# Editing a nanobody against a tetratricopeptide repeat protein

The surface this nanobody covered was a helical face running into a loop, with exposed hydrophobic side chains set among acidic and basic ones. It belonged to a tetratricopeptide repeat protein from Methanoregula sp., and the sequence shown may be one domain of that protein. Binding was never measured: every structure and outcome here came from prediction.

Target: MTQIIKNGGIPLEAQYMYHHALYLSMLGRKEEALNDFQRAIVIAPRFCEALNAMGNCLDELERYDEAVRKFDKLIEIDPNHTEARIKRETILKKISFSGKAPADPVKRHRIS

Starting nanobody: EVQLVESGGGLVQAGGSLRLSCVASGITLSKHLIAWYRQPPGNERDWVATIYRDSTLYADSVKGRFTVSRDNAKNTLYLQMNSLEPEDTATYYCWDMRNSIWGQGTLVTVSS

Predicted complex (target, then binder):
């Protein structure tokens, strides 16, 4: 089933969930906003505005792997989406600097 | 099981070149964020380069001298290191962000 990628073809239920999620995000209730964005995406998997907003929300929560995947999907739908490409690259830099040092070998606890 | 194995390290004179390899199993490299890091003797681990889909990123200290690339058929990541300097001496690691998995490293020594 082909979904329309612009707001004009997005089912009303998905649009309502998207706008409610934006409102929750504005209030700082980011995890609740993510739930509503996800519901909007389940209904309309190609809803680019919801993907973008969800990616931004995930980035603010420092859930970078998830944020990158939302921008990946957006870029797959619209390969020329400049803002999504810039956002993804910025997050890739954050991930690269946050990579963990090699862990010291865990010292064996006394005994099995 | 996800595993990353680095190779290609060794002793090289300043100004020389080396190519490091990172062979992956248990994941498809082309779908993952993979990065090169290095740990100079007695120092903390530093980010070197990242590849994700069509994006490549480099630390300022290596930009123009190092190139990261991927061979999807061999599920192998490469780091081409040119114009090597003694300051590039380090153990080089590849890292898969999604699984938080490091390779065991390959030592590069650049002598003056």
């Amino acid at each position: 089933m082909t979904q329309i990628i612009k707001n004009g073809g997005i089912p009303l239920e998905a649009q309502y969930m998207y706008h409610h999620a934006l409102y929750l995000s504005m209030l700082g209730r980011k995890e609740e906003a993510l739930n509503d964005f996800q519901r909007a995406i389940v209904i309309a998997p190609r809803f680019c505005e919801a993907l973008n907003a969800m990616g931004n929300c995930l980035d603010e929560l420092e859930r970078y792997d998830e944020a990158v995947r939302k921008f990946d999907k957006l870029i797959e739908i619209d390969p020329n989406h400049t803002e999504a490409r810039i956002k993804r690259e910025t997050i890739l830099k954050k991930i690269s600097f946050s990579g963990k040092a090699p862990a010291d070998p865990v010292k064996r606890h006394r005994i099995s | 099981e996800v595993q990353l194995v680095e190779s290609g390290g060794g002793l090289v004179q300043a100004g020389g070149s080396l190519r490091l390899s990172c062979v992956a199993s248990g994941i498809t490299l082309s779908k993952h964020l993979i990065a090169w890091y290095r740990q100079p003797p007695g120092n903390e681990r530093d980010w070197v380069a990242t590849i994700y889909r069509d994006s490549t990123l480099y630390a300022d200290s290596v930009k123009g001298r190092f190139t990261v690339s991927r061979d999807n058929a061999k599920n192998t990541l490469y780091l081409q290191m040119n114009s090597l300097e003694p300051e590039d001496t380090a153990t080089y690691y590849c890292w898969d962000m999604r699984n938080s998995i490091w390779g065991q490293g390959t030592l590069v020594t650049v002598s003056s």

Residues are numbered sequentially along each chain, without an antibody numbering scheme. A script chose the edits, all in the binder, and each mutant was built on and compared with the best design so far.

## 1. Y52W+D54G+L57F

All three edits fell in CDR2. The binder's Y52 had packed against the target's V68, D72, R88 and L92 and hydrogen-bonded to D72. Its D54 had formed salt bridges with target R85 and R88, and its L57 had rested on target E89, L92 and K93.

Predicted binding was much weaker, and no reliable pose emerged. Enlarging two contact residues while removing a paired charge could have disturbed the loop in several ways, which this mutant could not separate.

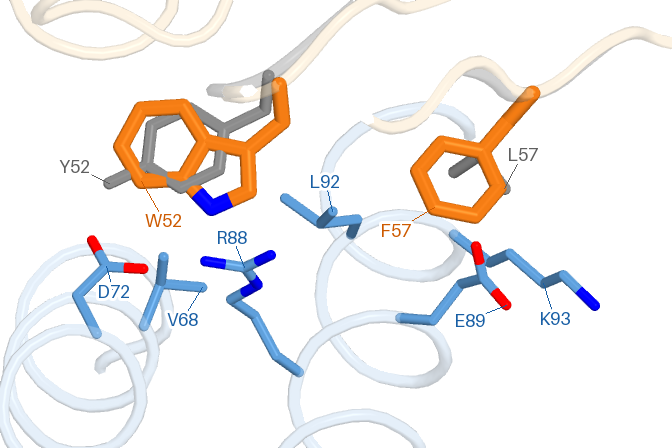
Y52W and L57F on the earlier pose near target V68, D72, R88 and L92, with old side chains gray, new ones orange and target residues blue. Throughout, dashed lines are the polar contacts of just the one model drawn; the text follows the consensus of the predictions, so the two can differ.

## 2. T28I+M97Y+R98Q

In CDR1, T28 had made no steady contact. In CDR3, M97 had packed against the target's D65 and I95, while R98 sat near the like charge of target R69.

The mutant had stronger predicted binding and became the best design so far. Binder Y97 kept methionine's partners, Q98 grazed target D65, and I28 stayed clear. Relief of charge repulsion or a broader packing surface may have helped, but no edit could be credited alone.

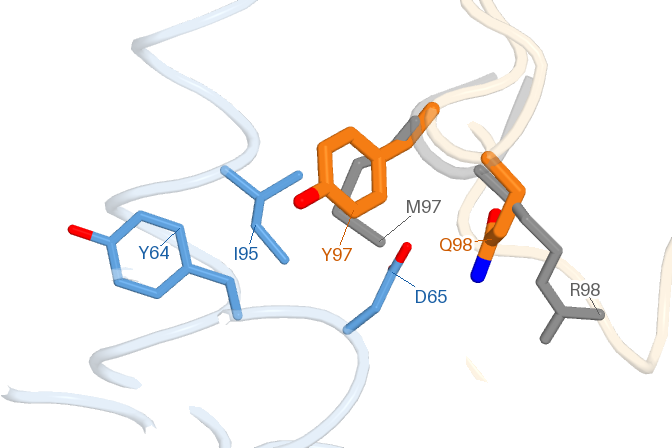
M97Y and R98Q beside target Y64, D65 and I95.

## 3. Y52L

This edit put an aliphatic side chain in place of the tyrosine that lay against target V68, D72, R88 and L92.

Predicted binding weakened sharply, and the binder had no dependable placement. Leucine is hydrophobic but offers neither a flat ring nor a hydrogen bond to target D72, so this site probably needed more than hydrophobicity.

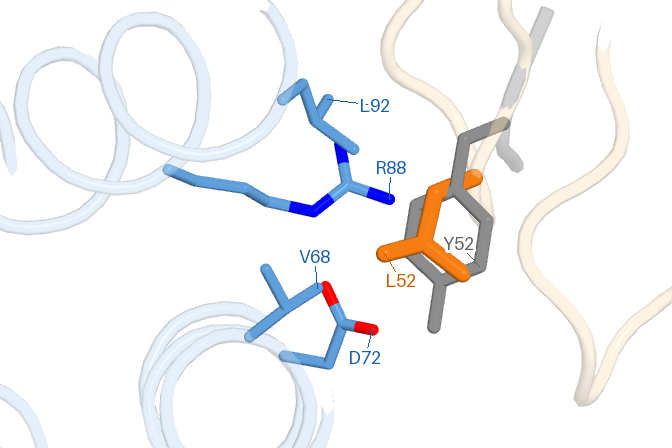
Y52L among target V68, D72, R88 and L92.

## 4. T56L

The binder's T56, in CDR2, had no lasting contact with the target.

With leucine there, predicted binding was stronger, and the edit was carried forward. L56 made no steady contact either. The pose shifted, and a salt bridge between binder D46 and target K100 was lost. These contacts did not explain the gain.

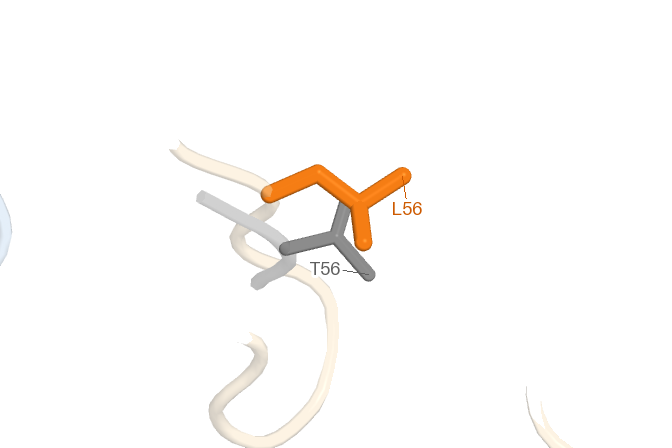
T56L, with no target residue near enough to draw.

## 5. L57R+S100G+I101V

The binder's L57 had lain across target E89, L92 and K93. Its S100 and I101, in CDR3, had no steady partners.

The outcome was far weaker predicted binding, with no trustworthy pose. Arginine might have paired with target E89, but it also brought positive charge toward K93 and replaced a hydrophobic neighbor of L92. Glycine could also have loosened CDR3, so the cause remained open.

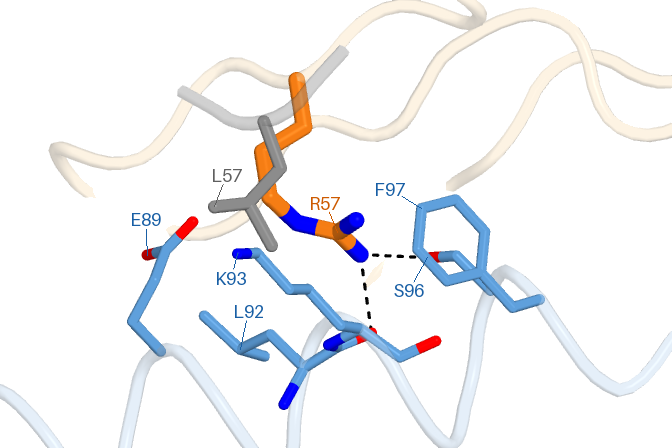
L57R near target E89, L92, K93, S96 and F97.

## 6. Y52L

The same edit was made in the design now carrying T56L, where Y52 still touched target V68, D72, R88 and L92.

Again predicted binding was much weaker, and the complex could not be placed with confidence. The repeat supported the inference that tyrosine's ring, its hydroxyl or both mattered.

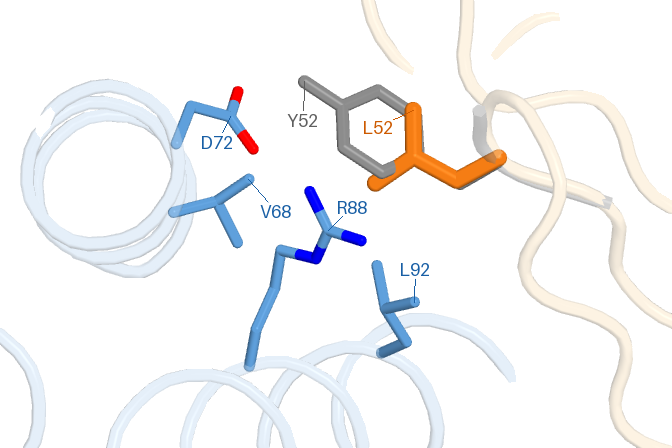
Y52L laid onto the earlier pose, with target V68, D72, R88 and L92.

## 7. Y52W+D54N+L57F

The binder's Y52 had hydrogen-bonded to target D72, its D54 had paired with target R85 and R88, and its L57 had covered target E89, L92 and K93.

Predicted binding became far weaker. In a shifted pose, W52 still hydrogen-bonded to target D72 and packed on V68, R69 and L92, but left R88. F57 lost target K93, and N54 held no steady contact. Binder L33 also left target L92, while binder Y37 and W95 gained contacts around the target's loop. Those gains apparently could not make up for the losses, which included the salt bridges.

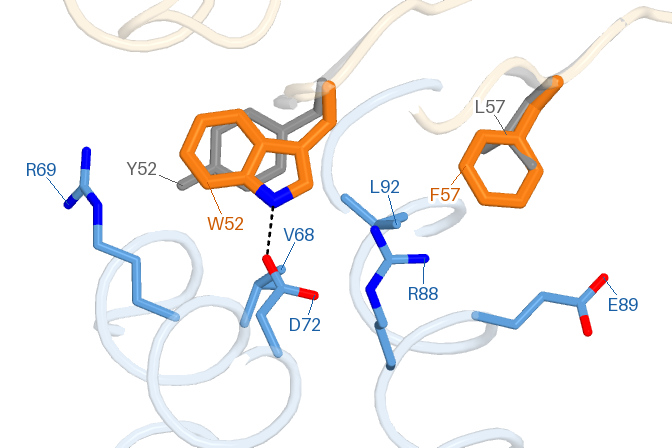
Y52W and L57F near target V68, R69, D72 and L92, with the old binder laid onto the new pose.

## 8. T50I

The binder's T50, in CDR2, had hydrogen-bonded to target S96.

This single edit made predicted binding much weaker and left the pose unresolved. Isoleucine keeps threonine's branched shape but is larger and lacks the hydroxyl. A lost hydrogen bond, crowding or both probably accounted for the result.

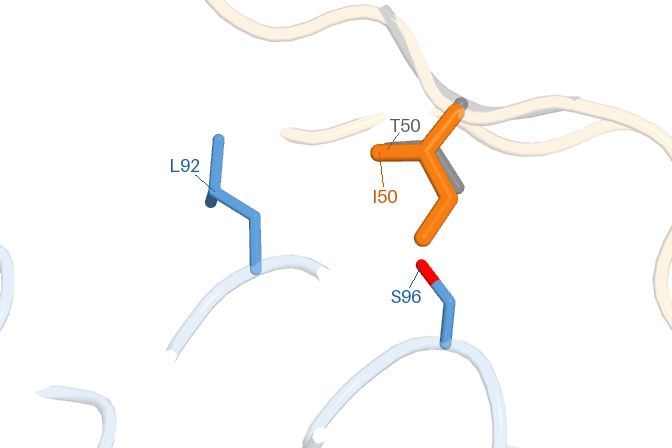
T50I laid onto the earlier pose beside target L92 and S96.

## 9. D54N

Here the aspartate paired with target R85 and R88 became an amide of nearly the same shape.

Much weaker predicted binding followed. N54 had no steady partner and the pose moved, with binder L33 no longer packing on target L92, nor binder Y52 on D72. Gains elsewhere included a salt bridge from binder D46 to target K100. Because the edit changed size so little, the negative charge was most likely what mattered. Its removal might also account for much of the loss in mutants 1 and 7.

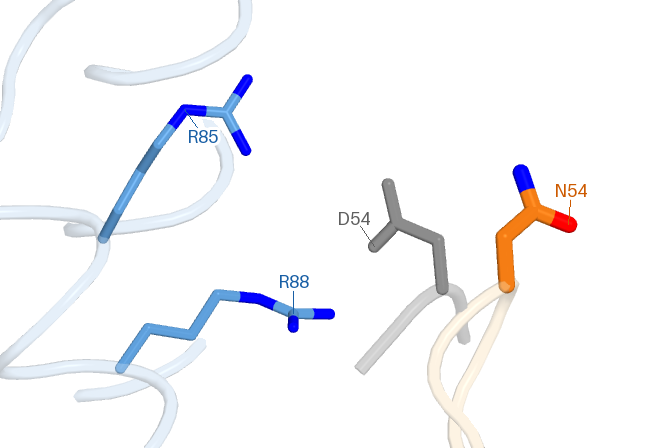
D54N facing target R85 and R88.

## 10. S55M

In CDR2, S55 had only brushed the target's R88, E89 and L92.

Predicted binding was weaker with methionine, even though M55 now packed against those same residues. More contact did not guarantee a better fit: the longer, nonpolar chain may have crowded the charged groups or shielded them from water.

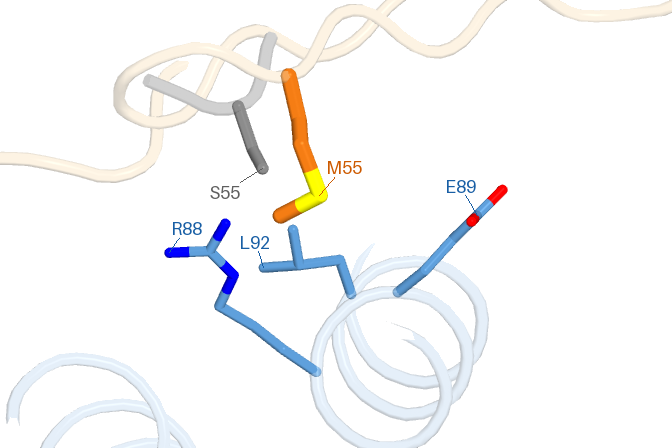
S55M against target R88, E89 and L92.

## 11. S100L

The binder's S100 had made no consistent contact from its place in CDR3.

Leucine gave weaker predicted binding and found no steady partner either. The contacts offered no explanation, although a hydrophobic side chain left exposed could have been unfavorable.

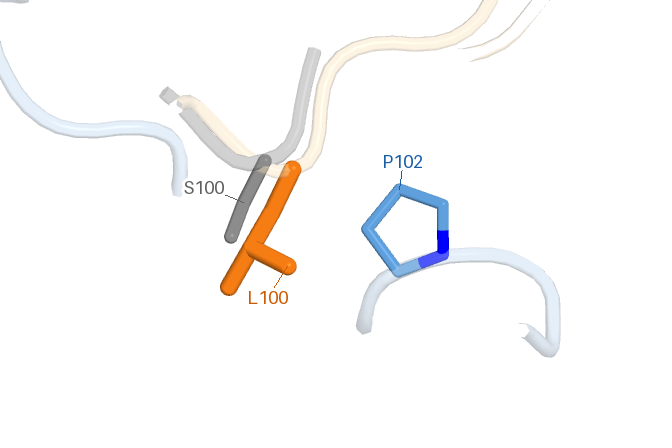
S100L near target P102.

## 12. Y52P+D54L+N99I

The binder's Y52 had packed and hydrogen-bonded at target D72, and its D54 had paired with target R85 and R88. N99, in CDR3, had no regular partner.

This mutant's predicted binding was far weaker, and no convincing complex formed. Removing either the tyrosine or the aspartate had already been costly alone, and proline may also have distorted CDR2. The effect of N99I could not be read.

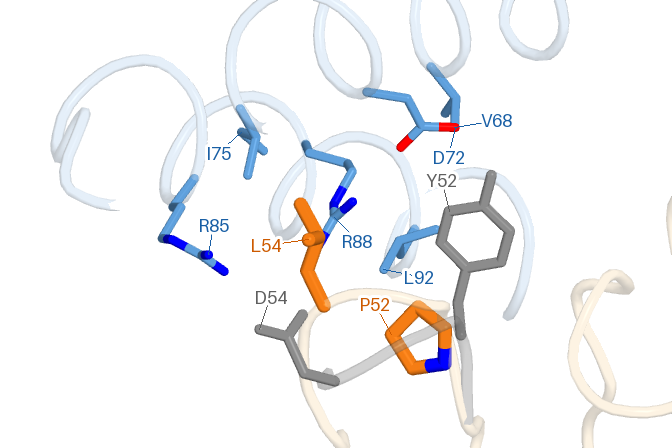
Y52P and D54L on the earlier pose, with target V68, D72, R85, R88 and L92.

## 13. L33I+D54P+Y97Q

In CDR1, L33 had packed on target L92 and I95. Binder D54 had held target R85 and R88. Binder Y97 had packed on target D65 and I95, by now also hydrogen-bonding to the D65 backbone.

Predicted binding was weaker by a wide margin. I33 kept leucine's contacts, but P54 only skimmed target R88, and Q97 retained just I95. As the pose shifted, binder R53 lost its salt bridge to target D72. New hydrogen bonds, from the R53 backbone to target R88 and from binder S55 to target E89, apparently did not compensate. Losing D54's charge was a likely contributor.

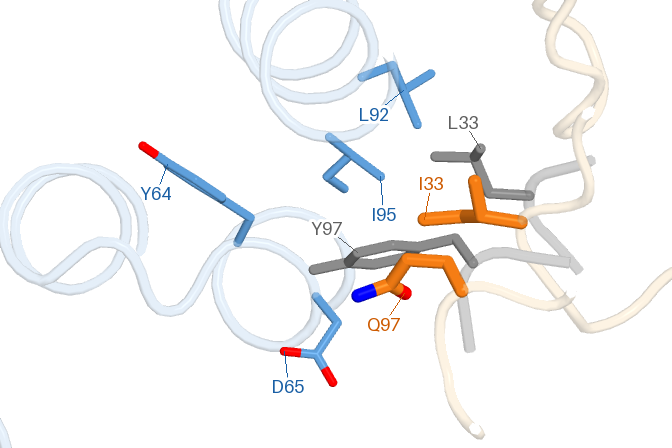
Y97Q and L33I near target Y64, D65, L92 and I95.

## 14. Y52W+Y97F+S100Y

The binder's Y52 had hydrogen-bonded to target D72, and its Y97 to the backbone of target D65. Its S100 had no steady contact.

The combination left predicted binding much weaker and the pose uncertain. Both tyrosine positions stayed aromatic but lost their hydroxyls, and positions 52 and 100 grew bulkier. Any of these changes could have been responsible.

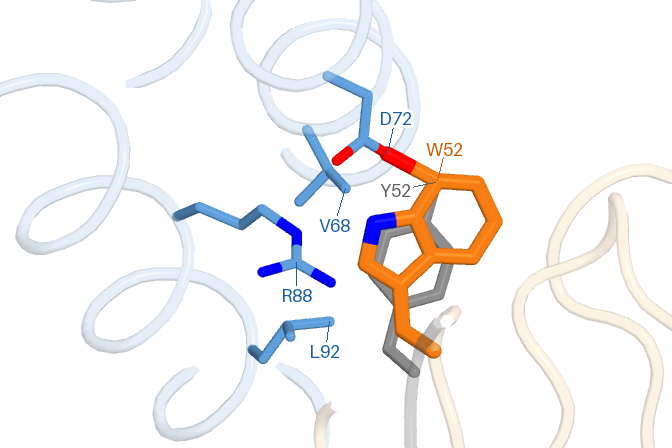
Y52W with target V68, D72, R88 and L92.

## 15. L33Y+R53H+N99V

The binder's L33 had rested on target L92 and I95, while its N99 lacked a steady partner. R53, in CDR2, had formed a salt bridge with target D72 despite lying near the positive charge of target R88.

Predicted binding turned out far weaker, without a credible pose. Histidine, shorter and mostly neutral, would be a poor substitute in that salt bridge, and tyrosine may have crowded the hydrophobic patch. Neither idea was tested alone.

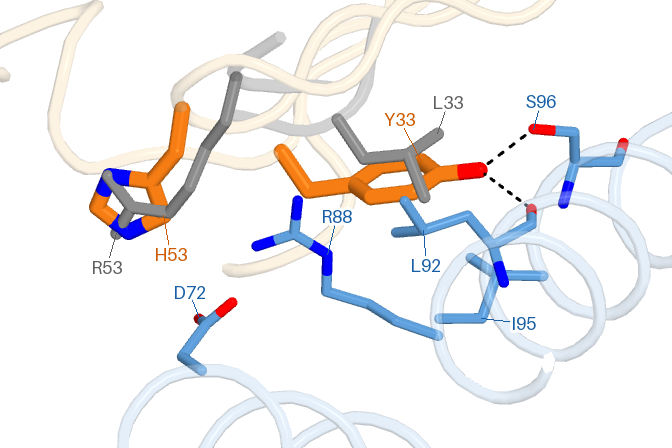
L33Y and R53H near target D72, R88, L92 and I95.

## 16. S100N

The binder's S100, still without a steady contact, was changed to asparagine.

Predicted binding was stronger, making this the best design so far. N100 packed against target A101. In this design, binder Y97 also reached target K100, A101 and P102. A modest polar side chain may have helped CDR3 settle against the target's loop in a way that leucine had not.

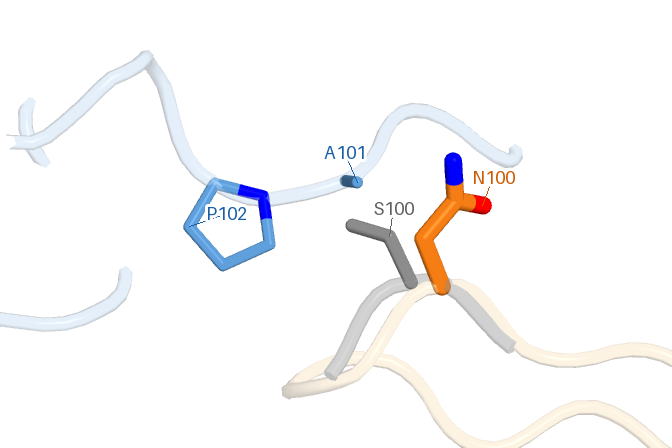
S100N beside target A101 and P102.

## 17. Y97D

The binder's Y97 had spanned target D65, I95, K100, A101 and P102, with a hydrogen bond to the D65 backbone.

Aspartate made predicted binding much weaker. D97 packed only on target I95 and put a negative charge near target D65. The pose shifted: binder W95 lost target K100 and binder N100 lost A101, although binder W102 gained P102. Charge repulsion and the missing ring probably both contributed.

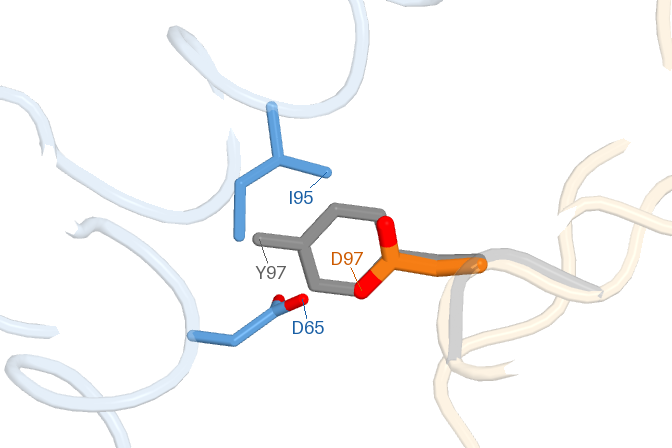
Y97D near target D65 and I95, with the old binder laid onto the new pose.

## 18. L33V+Y52E+L57Y

The binder's L33, Y52 and L57 had all packed around target L92, with Y52 also hydrogen-bonding to target D72.

Predicted binding was far weaker, and no pose could be relied on. Glutamate would have brought a like charge toward target D72 while removing the ring, a plausible cause, though the other edits also altered the packing around L92.

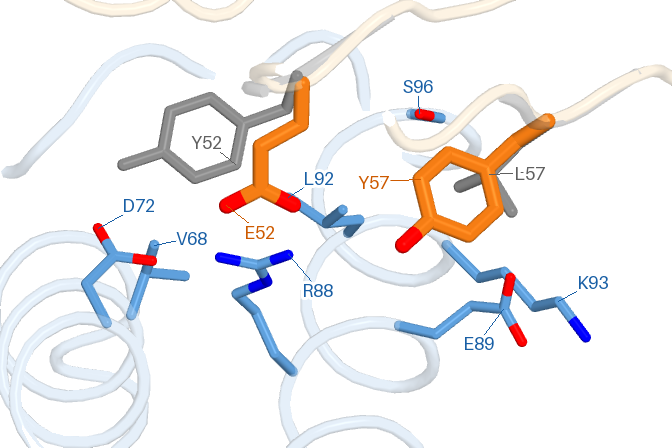
Y52E and L57Y on the earlier pose, near target D72, R88, E89, L92 and K93.

## What the predictions favored

The best design overall was mutant 16, carrying T28I+T56L+M97Y+R98Q+S100N. Its predicted binding was far stronger than the starting nanobody's, and its interface was modelled with confidence.

Final nanobody: EVQLVESGGGLVQAGGSLRLSCVASGIILSKHLIAWYRQPPGNERDWVATIYRDSLLYADSVKGRFTVSRDNAKNTLYLQMNSLEPEDTATYYCWDYQNNIWGQGTLVTVSS

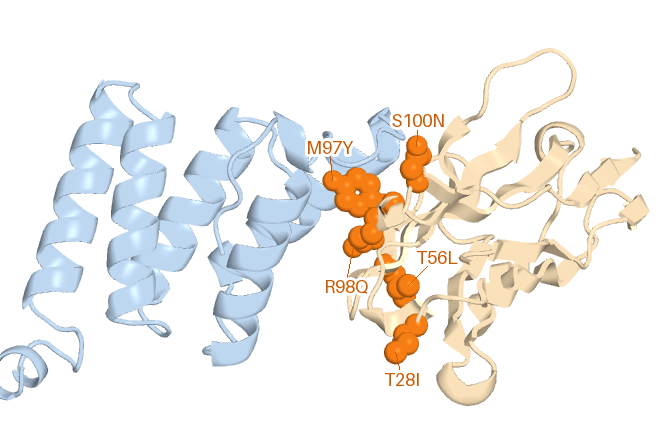
The final complex, with the target pale blue, the binder pale orange and the changed side chains as orange spheres.

On the target's helices, the predictions favored keeping the original CDR2 contacts: tyrosine at binder position 52 against V68, D72, R88 and L92, a negative charge at 54 facing R85 and R88, and a small hydroxyl-bearing residue at 50 for S96. Single edits supported each of these.

The binder's R53 paired with target D72, and its L33 and L57 helped cover target L92. These were changed only in combinations, so their requirements were less certain. Binder Y37, W47 and W95, which met the target from I95 to K100, were never edited.

In CDR3, the predictions favored tyrosine at 97, reaching from target D65 and I95 to the loop, and asparagine at 100 beside target A101. A neutral residue at 98 accompanied a gain but was not tested alone. The changes to avoid were removing the ring and hydroxyl at binder position 52, neutralizing 54, placing an acid at 97, and putting larger nonpolar side chains at 50, 55 or 100.